Acyl carrier protein is a small, acidic protein that carries growing acyl chains during fatty acid synthesis. The site considered here lay mostly on its helices, where exposed hydrophobic side chains sat among aspartates and glutamates, and the binder was a nanobody of 122 residues. All structures and outcomes were model predictions, so experiments might show different effects.

Target sequence: MSTIEERVKKIIIEQLGVKEDEVKPEASFVEDLGADSLDTVELVMALEEEFDTEIPDEEAEKITTVQSAIDYIQNNQ

Starting nanobody: EVQLVESGGGLVQPGGSLRLSCAASGFTFSDYIMSWVRQAPGKGLEWIGRILRRGYASYNPSLKSLVTISRDNSKNTLYLQMNSLRAEDTATYYCARETFDFESYKFGMDIWGQGTTVTVSS

Backbone model:
């Protein structure tokens, strides 16, 4: 079983259509990885389904970088 | 004209499988999240699931073991695979185009097909 970090990164790569080497902890989905606003909604939905959780809207708005997505999932497992 | 046309419905025996198709036209299919909804005779609408633009699907938990949603963006087609069908799966099945309202942070369905009927019976 892969780590939470590896699973989150895989989802980001798949949902945003980016390369693995672009998925750095500090990378912003919108500013660095080219995500549009619907991409960010879809990314949250994919994370919820992968980790069988619900992410409240106010928490979803804070998930703006690769590391913030990893941190949220790690803290809410 | 924006249009969704479902096909593949019909009579199937209990335990059987069926794949429904939804052909899209008049819009850029790959730009939209899509969903399947069904309505059994005399009942309300039941959401089956949705599929994201890049193919990630999520499902109604009560139906998750029975269905698989997929899409082929090159063919402008949405699919619903159904397995181990039961009499209670008898319904009209609709595909719908989803929209996301960033003000309310909610999904809606703005374009619907006419539906295709599945009857599960001996």
């Amino acid at each position: 079983m892969s780590t939470i970090e590896e699973r989150v990164k895989k989802i980001i790569i798949e949902q945003l259509g980016v390369k693995e080497d672009e998925v750095k902890p500090e990378a912003s989905f919108v500013e660095d990885l080219g995500a549009d606003s619907l991409d960010t909604v879809e990314l949250v939905m994919a994370l919820e389904e992968e980790f069988d959780t619900e992410i409240p809207d106010e928490e979803a708005e804070k998930i703006t970088t690769v590391q913030s997505a990893i941190d949220y999932i790690q803290n809410n497992q | 004209e924006v249009q969704l046309v479902e096909s593949g419905g019909g009579l199937v025996q209990p335990g059987g499988s069926l794949r429904l198709s939804c052909a899209a036209s008049g819009f850029t299919f790959s730009d939209y999240i899509m969903s399947w909804v069904r309505q059994a005779p005399g009942k309300g609408l039941e959401w089956i699931g949705r599929i994201l633009r890049r193919g990630y699907a999520s499902y109604n938990p009560s139906l998750k073991s029975l269905v698989t949603i997929s899409r082929d963006n090159s063919k402008n087609t949405l699919y619903l695979q159904m397995n181990s069908l039961r009499a209670e799966d008898t319904a009209t099945y609709y595909c719908a185009r989803e929209t996301f309202d960033f003000e309310s942070y909610k999904f809606g369905m703005d374009i619907w097909g006419q539906g295709t009927t599945v009857t599960v019976s001996s």

Residues are numbered sequentially along each chain, without an antibody numbering scheme. In the starting complex, the nanobody's CDR3 laid F100, F102, Y105 and F107 over a target patch formed by S37, L38, V41 and M45. From CDR2, R53 made salt bridges to target D36, D39 and E42, while L52 rested against target E42 and M45. Each variant was built from and compared with the best design so far, called the reference.

## Variant 1: positions 52 and 100

The modeled complex suggested that L to I at position 52, together with F to L at position 100, greatly loosened binding. In the reference, binder L52 touched target E42 and M45, and binder F100 covered target V41. The variant could not be placed reliably, so its contacts were unknown. Branching nearer the backbone at 52 or losing the ring at 100 might have spoiled the fit. Neither mutation was kept.

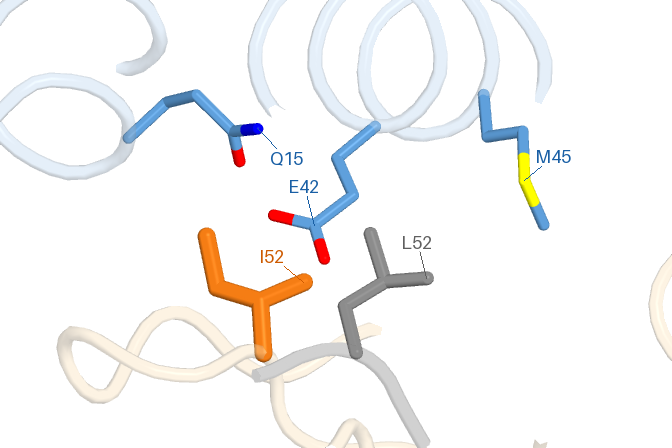
L to I at position 52, with the old side chain in gray, the new one in orange and target Q15, E42 and M45 in blue. These views use one predicted model apiece and draw its polar contacts as dashes; the text goes by what most predictions agree on, which may be fewer bonds.

## Variant 2: position 52

With L to F at position 52, predicted binding went up. The phenylalanine lay against target E42 and M45, as the leucine had. Nearby, binder I33 gained contact with target L38, binder R54 with target L16, and binder Y56 with target Q15. In exchange, binder R50 drew back from target M45, and binder R53 lost its packing and backbone hydrogen bond with target E42. The larger ring may have resettled the surrounding loops to a net advantage. This variant became the reference.

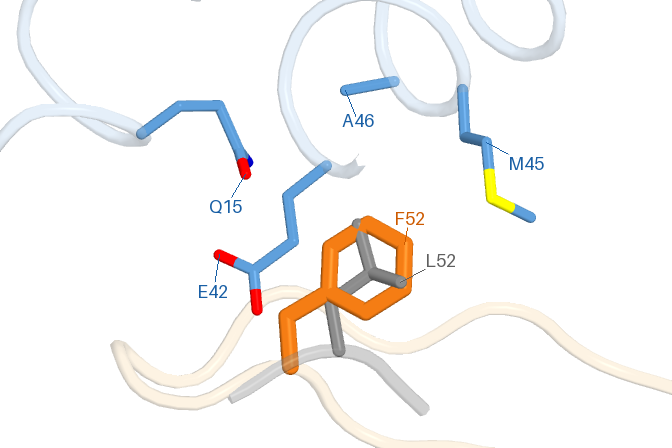
L to F at position 52, beside target Q15, E42, M45 and A46.

## Variant 3: position 56

Carrying Y to R at position 56, the modeled complex appeared less stable than the reference. This CDR2 tyrosine had lain against target Q15, A46 and E49 and hydrogen-bonded to E49. Arginine still touched Q15 and A46 and formed salt bridges with target E14 and E49, while binder I33 lost target L38. Charged groups must shed water to pair, and the new bridges perhaps failed to repay both that cost and the loss of the ring. The mutation was set aside.

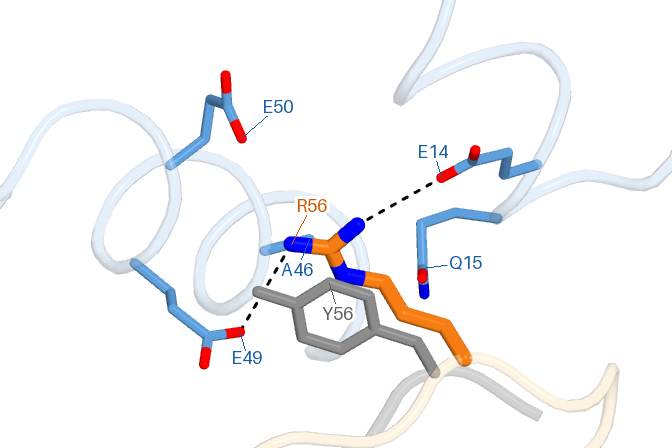
Y to R at position 56, among target E14, Q15, A46, E49 and E50.

## Variant 4: positions 50 and 102

After R to V at position 50 and F to N at position 102, predicted affinity was sharply reduced. Binder R50 in CDR2 had only grazed target M45, whereas binder F102 in CDR3 had covered target S37, L38 and V41. No dependable pose emerged for the variant. A small amide would cover that patch poorly, but shortening and neutralizing residue 50 could equally have been responsible. The reference stood.

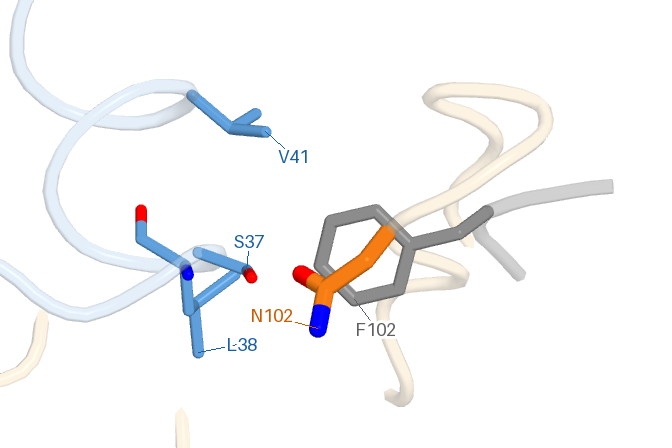
F to N at position 102, with the variant laid onto the earlier design's pose near target S37, L38 and V41.

## Variant 5: position 105

Y to R at position 105, within CDR3, was predicted to disfavor binding. The tyrosine had rested on target V41 and D57. Arginine formed a salt bridge with D57 but gave up V41, and the hydrogen bond between binder Y56 and target E49 also disappeared. The added charge pair seemed a poor substitute for aromatic packing on the valine, and the tyrosine was retained.

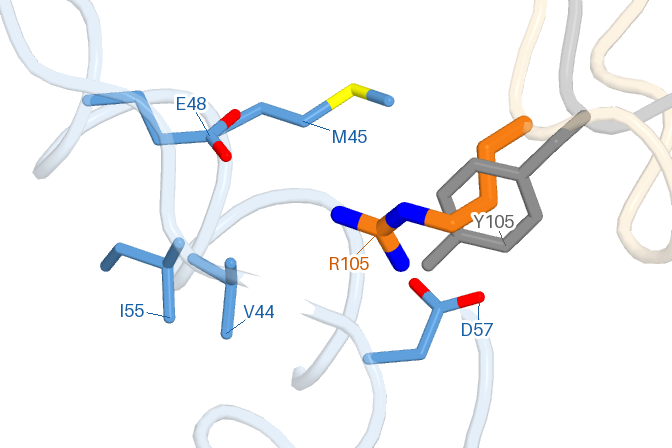
Y to R at position 105, with the old binder laid onto the new pose near target V44, M45, E48, I55 and D57.

## Variant 6: positions 33 and 52

Modeling suggested that I to N at position 33, combined with F to S at position 52, loosened binding severely. Binder I33 in CDR1 had contacted target L38 and E42, and binder F52 had contacted target E42 and M45. The variant's position on the target was uncertain. Both mutations put polar groups in place of nonpolar surface, which can pack even against the carbon stem of a glutamate. That loss was a plausible cause, although the shares could not be separated, and both were discarded.

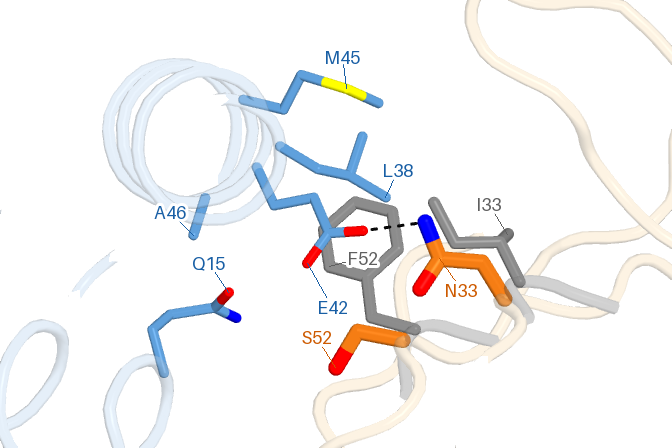
F to S at position 52 and I to N at position 33, with target Q15, L38, E42, M45 and A46.

## Variant 7: position 105

With Y to V at position 105, computed binding went down. Valine no longer reached target V41 and only brushed target D57. Binder I33 also lost target L38, and binder Y56 lost its hydrogen bond to target E49. Taken with the arginine variant, this suggested that hydrophobicity and length were each insufficient, and that the tyrosine served by extending a broad surface to V41. The reference was unchanged.

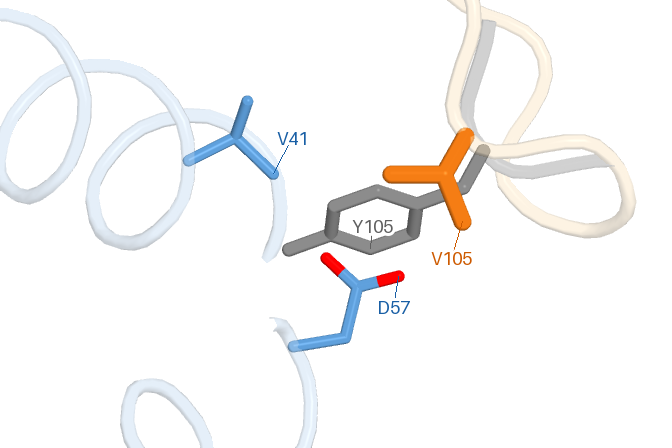
Y to V at position 105, near target V41 and D57.

## Variant 8: positions 56 and 58

Carrying Y to R at position 56 and S to M at position 58, the predicted complex appeared more stable than the reference. Binder R56 bridged to target E14, E49 and E50 while touching target Q15 and A46. At 58, also in CDR2, the serine's hydrogen bond to target E49 gave way to methionine packing on target M45. Binder R53 recovered its packing and backbone hydrogen bond with target E42.

Because R56 alone had been unfavorable, the methionine made the difference in that setting. It may have added nonpolar contact while leaving target E49 freer to pair with the arginine. Both mutations entered the reference.

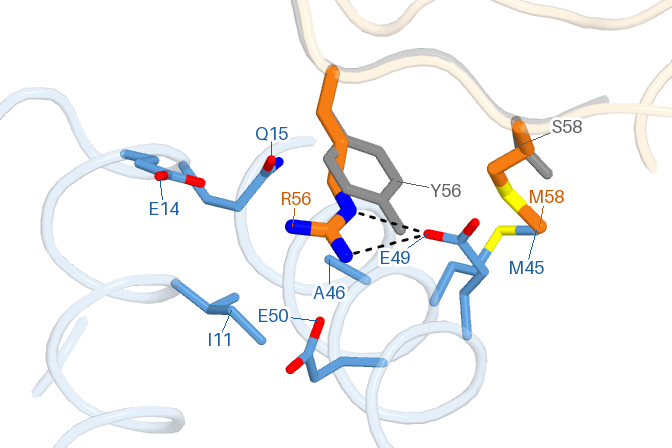
Y to R at position 56 and S to M at position 58, with target I11, E14, Q15, M45, A46, E49 and E50.

## Variant 9: positions 58 and 99

Expected affinity after M to S at position 58 and T to I at position 99 was much reduced. The restored serine left target M45 and again hydrogen-bonded to target E49. Among other shifts, binder R53 lost its backbone hydrogen bond to target E42. Residue 99 in CDR3 made no lasting target contact in either form. The result agreed with a useful role for binder M58, though an indirect effect of I99 on loop shape remained possible. Neither mutation was adopted.

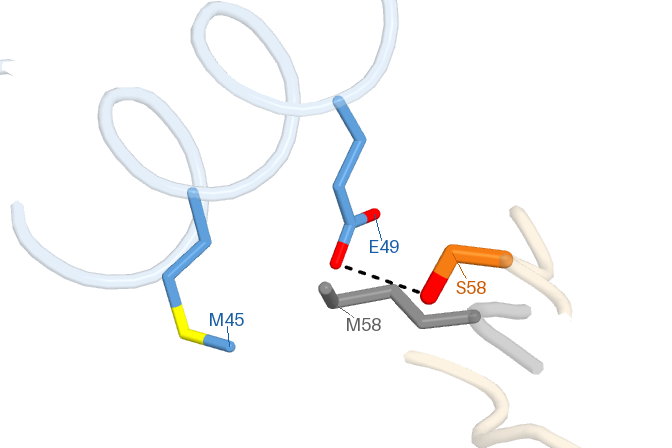
M to S at position 58, beside target M45 and E49.

## Variant 10: position 106

K to T at position 106 had an essentially neutral influence on predicted binding. Neither side chain at this CDR3 position engaged the target steadily. Even against an acidic protein, a positive charge without a direct partner apparently contributed little. The reference kept its lysine.

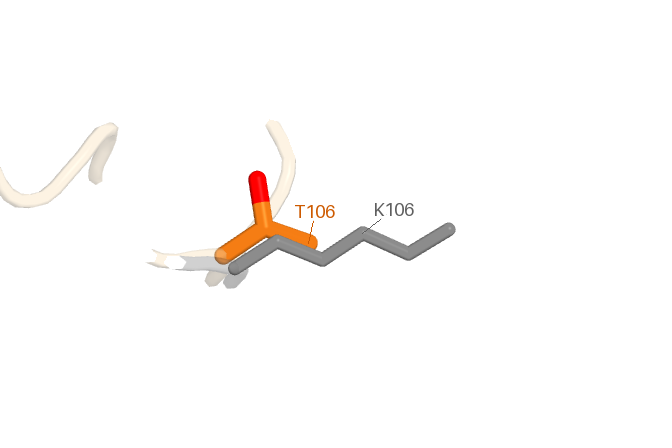
K to T at position 106, with no target residue close enough to be drawn.

## Variant 11: positions 53 and 105

The model suggested that R to P at position 53, with Y to E at position 105, greatly weakened binding. Binder R53 had paired with target D36, D39 and E42, packed against target L38, and hydrogen-bonded to E42 through its backbone. Binder Y105 had lain on target V41 and D57. The variant had no trustworthy pose. Proline lacks both the charge and a backbone NH, and glutamate at 105 could repel D57, so either mutation might have done the damage. Both were dropped.

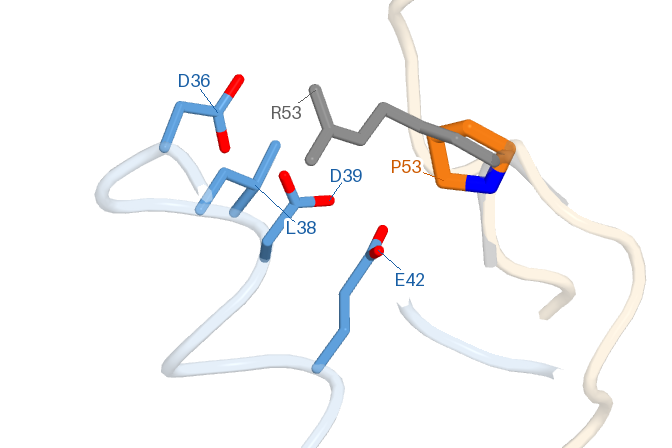
R to P at position 53, with the variant laid onto the earlier design's pose near target D36, L38, D39 and E42.

## Variant 12: position 56

With R to K at position 56, predicted binding stayed about level. Lysine preserved the contacts with target Q15 and A46 and the salt bridge to target E49, but not the bridges to target E14 and E50. Binder M58 gained contact with E49. The additional bridges made by arginine therefore seemed to be worth little, or to be easily offset. Arginine remained in the reference.

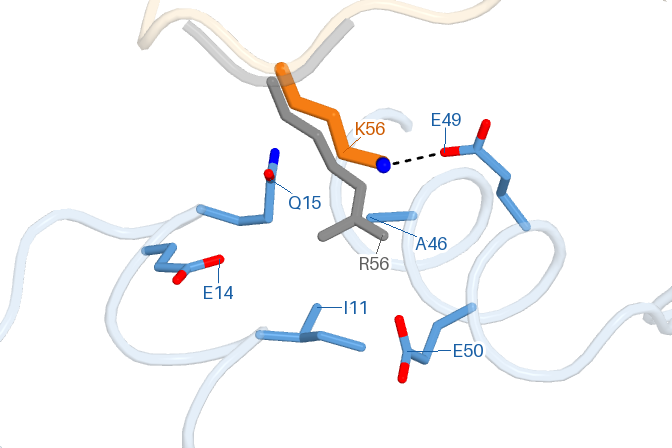
R to K at position 56, among target I11, E14, Q15, A46, E49 and E50.

## Variant 13: position 54

Carrying R to I at position 54, the modeled complex appeared far less stable. This CDR2 arginine had hydrogen-bonded to the backbone of target Q15 and L16 and lain against target L16 and G17. Isoleucine merely touched Q15. Its neighbors suffered too: binder R53 lost its backbone hydrogen bond to target E42, binder R56 left target Q15, and binder M58 left target M45. A stiff, branched, nonpolar side chain probably suited this polar edge badly and disturbed the loop. It was not kept.

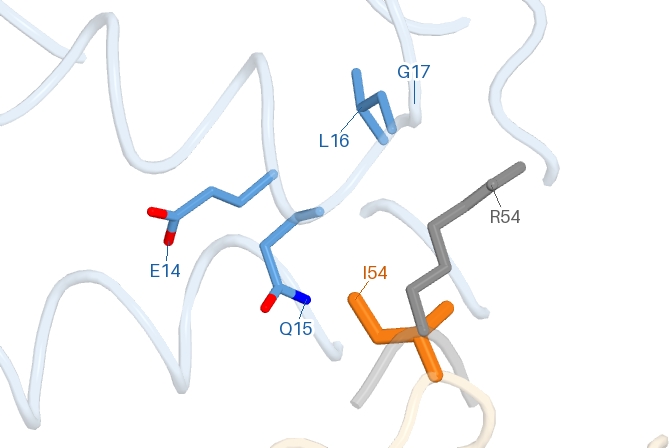
R to I at position 54, beside target E14, Q15, L16 and G17.

## Variant 14: position 52

Predicted affinity after F to L at position 52 was improved. Leucine kept contact with target E42 but not target M45. Binder M58 gained target E49 and binder F107 gained target V41, while binder I33, R54 and R56 lost their packing on target L38, G17 and Q15, respectively. These exchanges did not clearly explain the gain. The mutation reversed variant 2, which suggested that the preferred size at 52 had changed once R56 and M58 shared the loop. Leucine was carried forward.

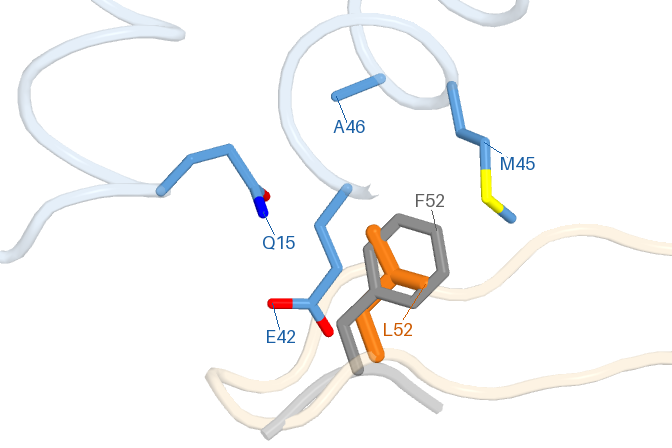
F to L at position 52, near target Q15, E42, M45 and A46.

## Variant 15: positions 53 and 107

R to Y at position 53 and F to I at position 107 together strongly disfavored binding in the prediction. Binder R53 had engaged the acidic cluster of target D36, D39 and E42, and binder F107 in CDR3 had covered target V41 and M45. No reliable arrangement was found for the variant. Tyrosine could not replace the salt bridges, and isoleucine offered less reach than phenylalanine, so both were plausible causes. The reference was retained.

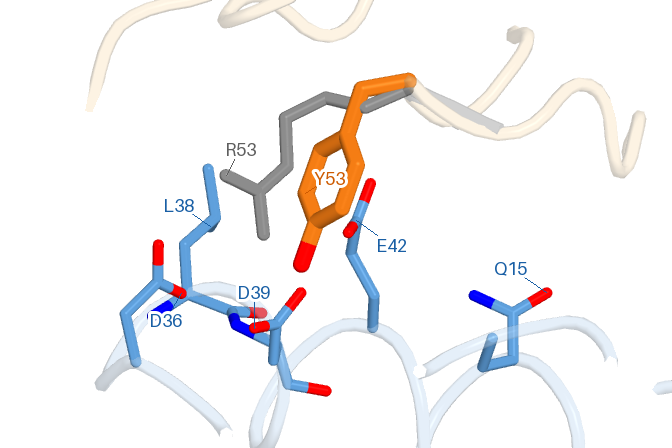
R to Y at position 53, with the variant laid onto the earlier design's pose near target Q15, D36, L38, D39 and E42.

## Variant 16: position 52

Modeling suggested that L to R at position 52 loosened binding drastically. The leucine had packed against target E42, but the arginine variant could not be positioned with confidence. Although a neighboring glutamate might seem to invite a positive charge, binder R53 already paired with it. Position 52 more likely called for nonpolar packing, with little room for another long cation. Leucine stayed.

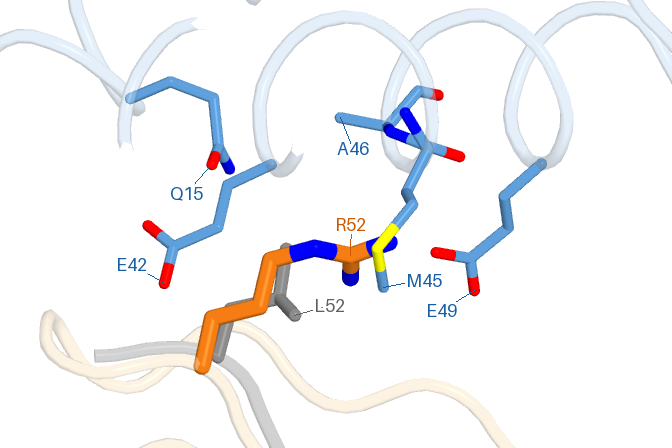
L to R at position 52, with target Q15, E42, M45, A46 and E49.

## Variant 17: positions 58 and 102

With M to L at position 58 and F to L at position 102, computed binding was roughly flat. Binder L58 touched target M45 and E49 just as methionine had. Binder L102 kept target S37 but lost target V41. Unless opposing effects canceled, position 58 accepted another hydrophobic side chain of similar size, and the ring at 102 was dispensable. The reference did not change.

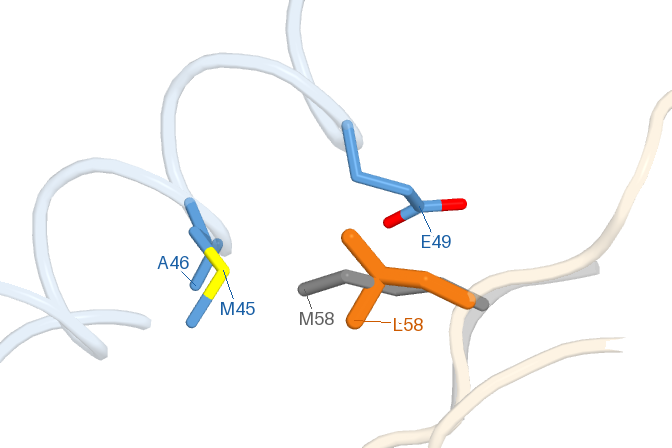
M to L at position 58, beside target M45, A46 and E49.

## Variant 18: positions 52 and 105

Carrying L to N at position 52 and Y to G at position 105, the predicted complex appeared much less stable. In the reference, binder L52 lay on target E42 and binder Y105 on target D57. The variant's pose was too uncertain to assign contacts. Asparagine made position 52 polar, while glycine removed a side chain and could have made CDR3 more flexible. Both explanations fitted earlier losses at these positions, and neither mutation was kept.

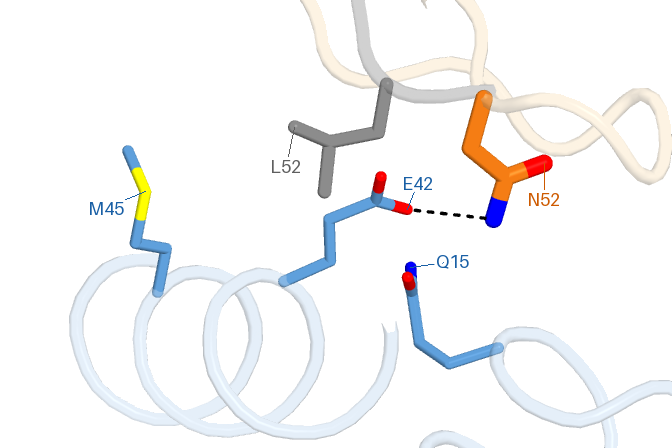
L to N at position 52, near target Q15, E42 and M45.

## Variant 19: positions 54 and 102

After R to K at position 54 and F to Q at position 102, predicted affinity was improved. Binder K54 still touched target Q15, but lacked the arginine's hydrogen bond to that residue's backbone and its contact with target L16. Binder Q102 only skimmed target S37, where phenylalanine had covered both S37 and V41.

Elsewhere, binder F100 gained target S37, binder F107 gained target L38, and binder R56 packed against target E49. Binder R53 lost its bridge to target D36, and binder Y105 left target D57. The remaining CDR3 rings may have settled more closely onto the hydrophobic patch, but neither mutation could be credited alone. Both were carried forward.

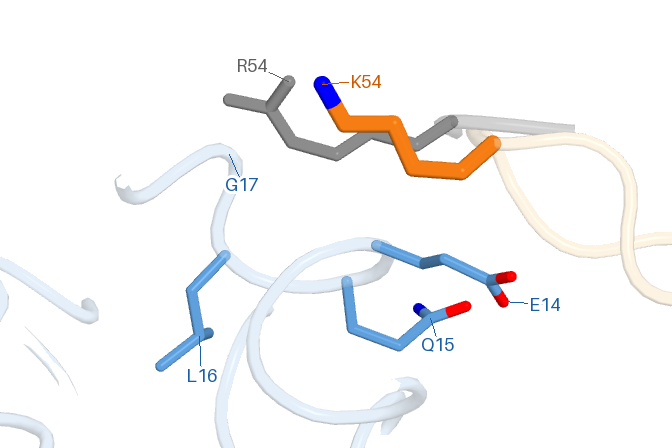
R to K at position 54, beside target E14, Q15, L16 and G17.

## The resulting design and the target's preferences

Variant 19 was the best design overall, with predicted binding far better than that of the starting nanobody and a confidently modeled interface. It carried R to K at position 54, Y to R at position 56, S to M at position 58 and F to Q at position 102.

Final nanobody: EVQLVESGGGLVQPGGSLRLSCAASGFTFSDYIMSWVRQAPGKGLEWIGRILRKGRAMYNPSLKSLVTISRDNSKNTLYLQMNSLRAEDTATYYCARETFDQESYKFGMDIWGQGTTVTVSS

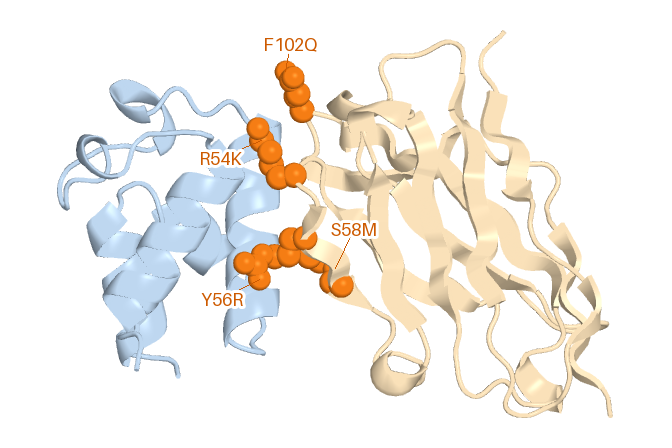
The whole final complex, with the target in pale blue, the binder in pale orange and the side chains that differ from the start as orange spheres.

The predictions favored a binder that covered target L38, V41 and M45 with nonpolar side chains and met the surrounding carboxylates with positive ones. Binder F100, Y105 and F107 supplied the aromatic cover, although only Y105 was tested alone. Binder I33 and R50 added packing on target E42 and M45, respectively. Position 52 favored leucine or phenylalanine, depending on its neighbors, and position 58 favored methionine or leucine against target M45. Position 102 did not need a ring, and accepted glutamine alongside K54.

Among the binder's charged residues, R53 paired with target D39 and E42, and both variants that replaced it fared very poorly, though each carried a second mutation. Arginine or lysine at 56 suited target E49 when M58 was present, and position 54 favored a long, flexible, basic side chain beside target Q15.

The predictions argued against polar or charged residues at 52, isoleucine at 54, and giving up R53 or Y105. They also argued against adding positive charge merely because the target was acidic: new salt bridges accompanied a predicted gain only when nonpolar packing came with them.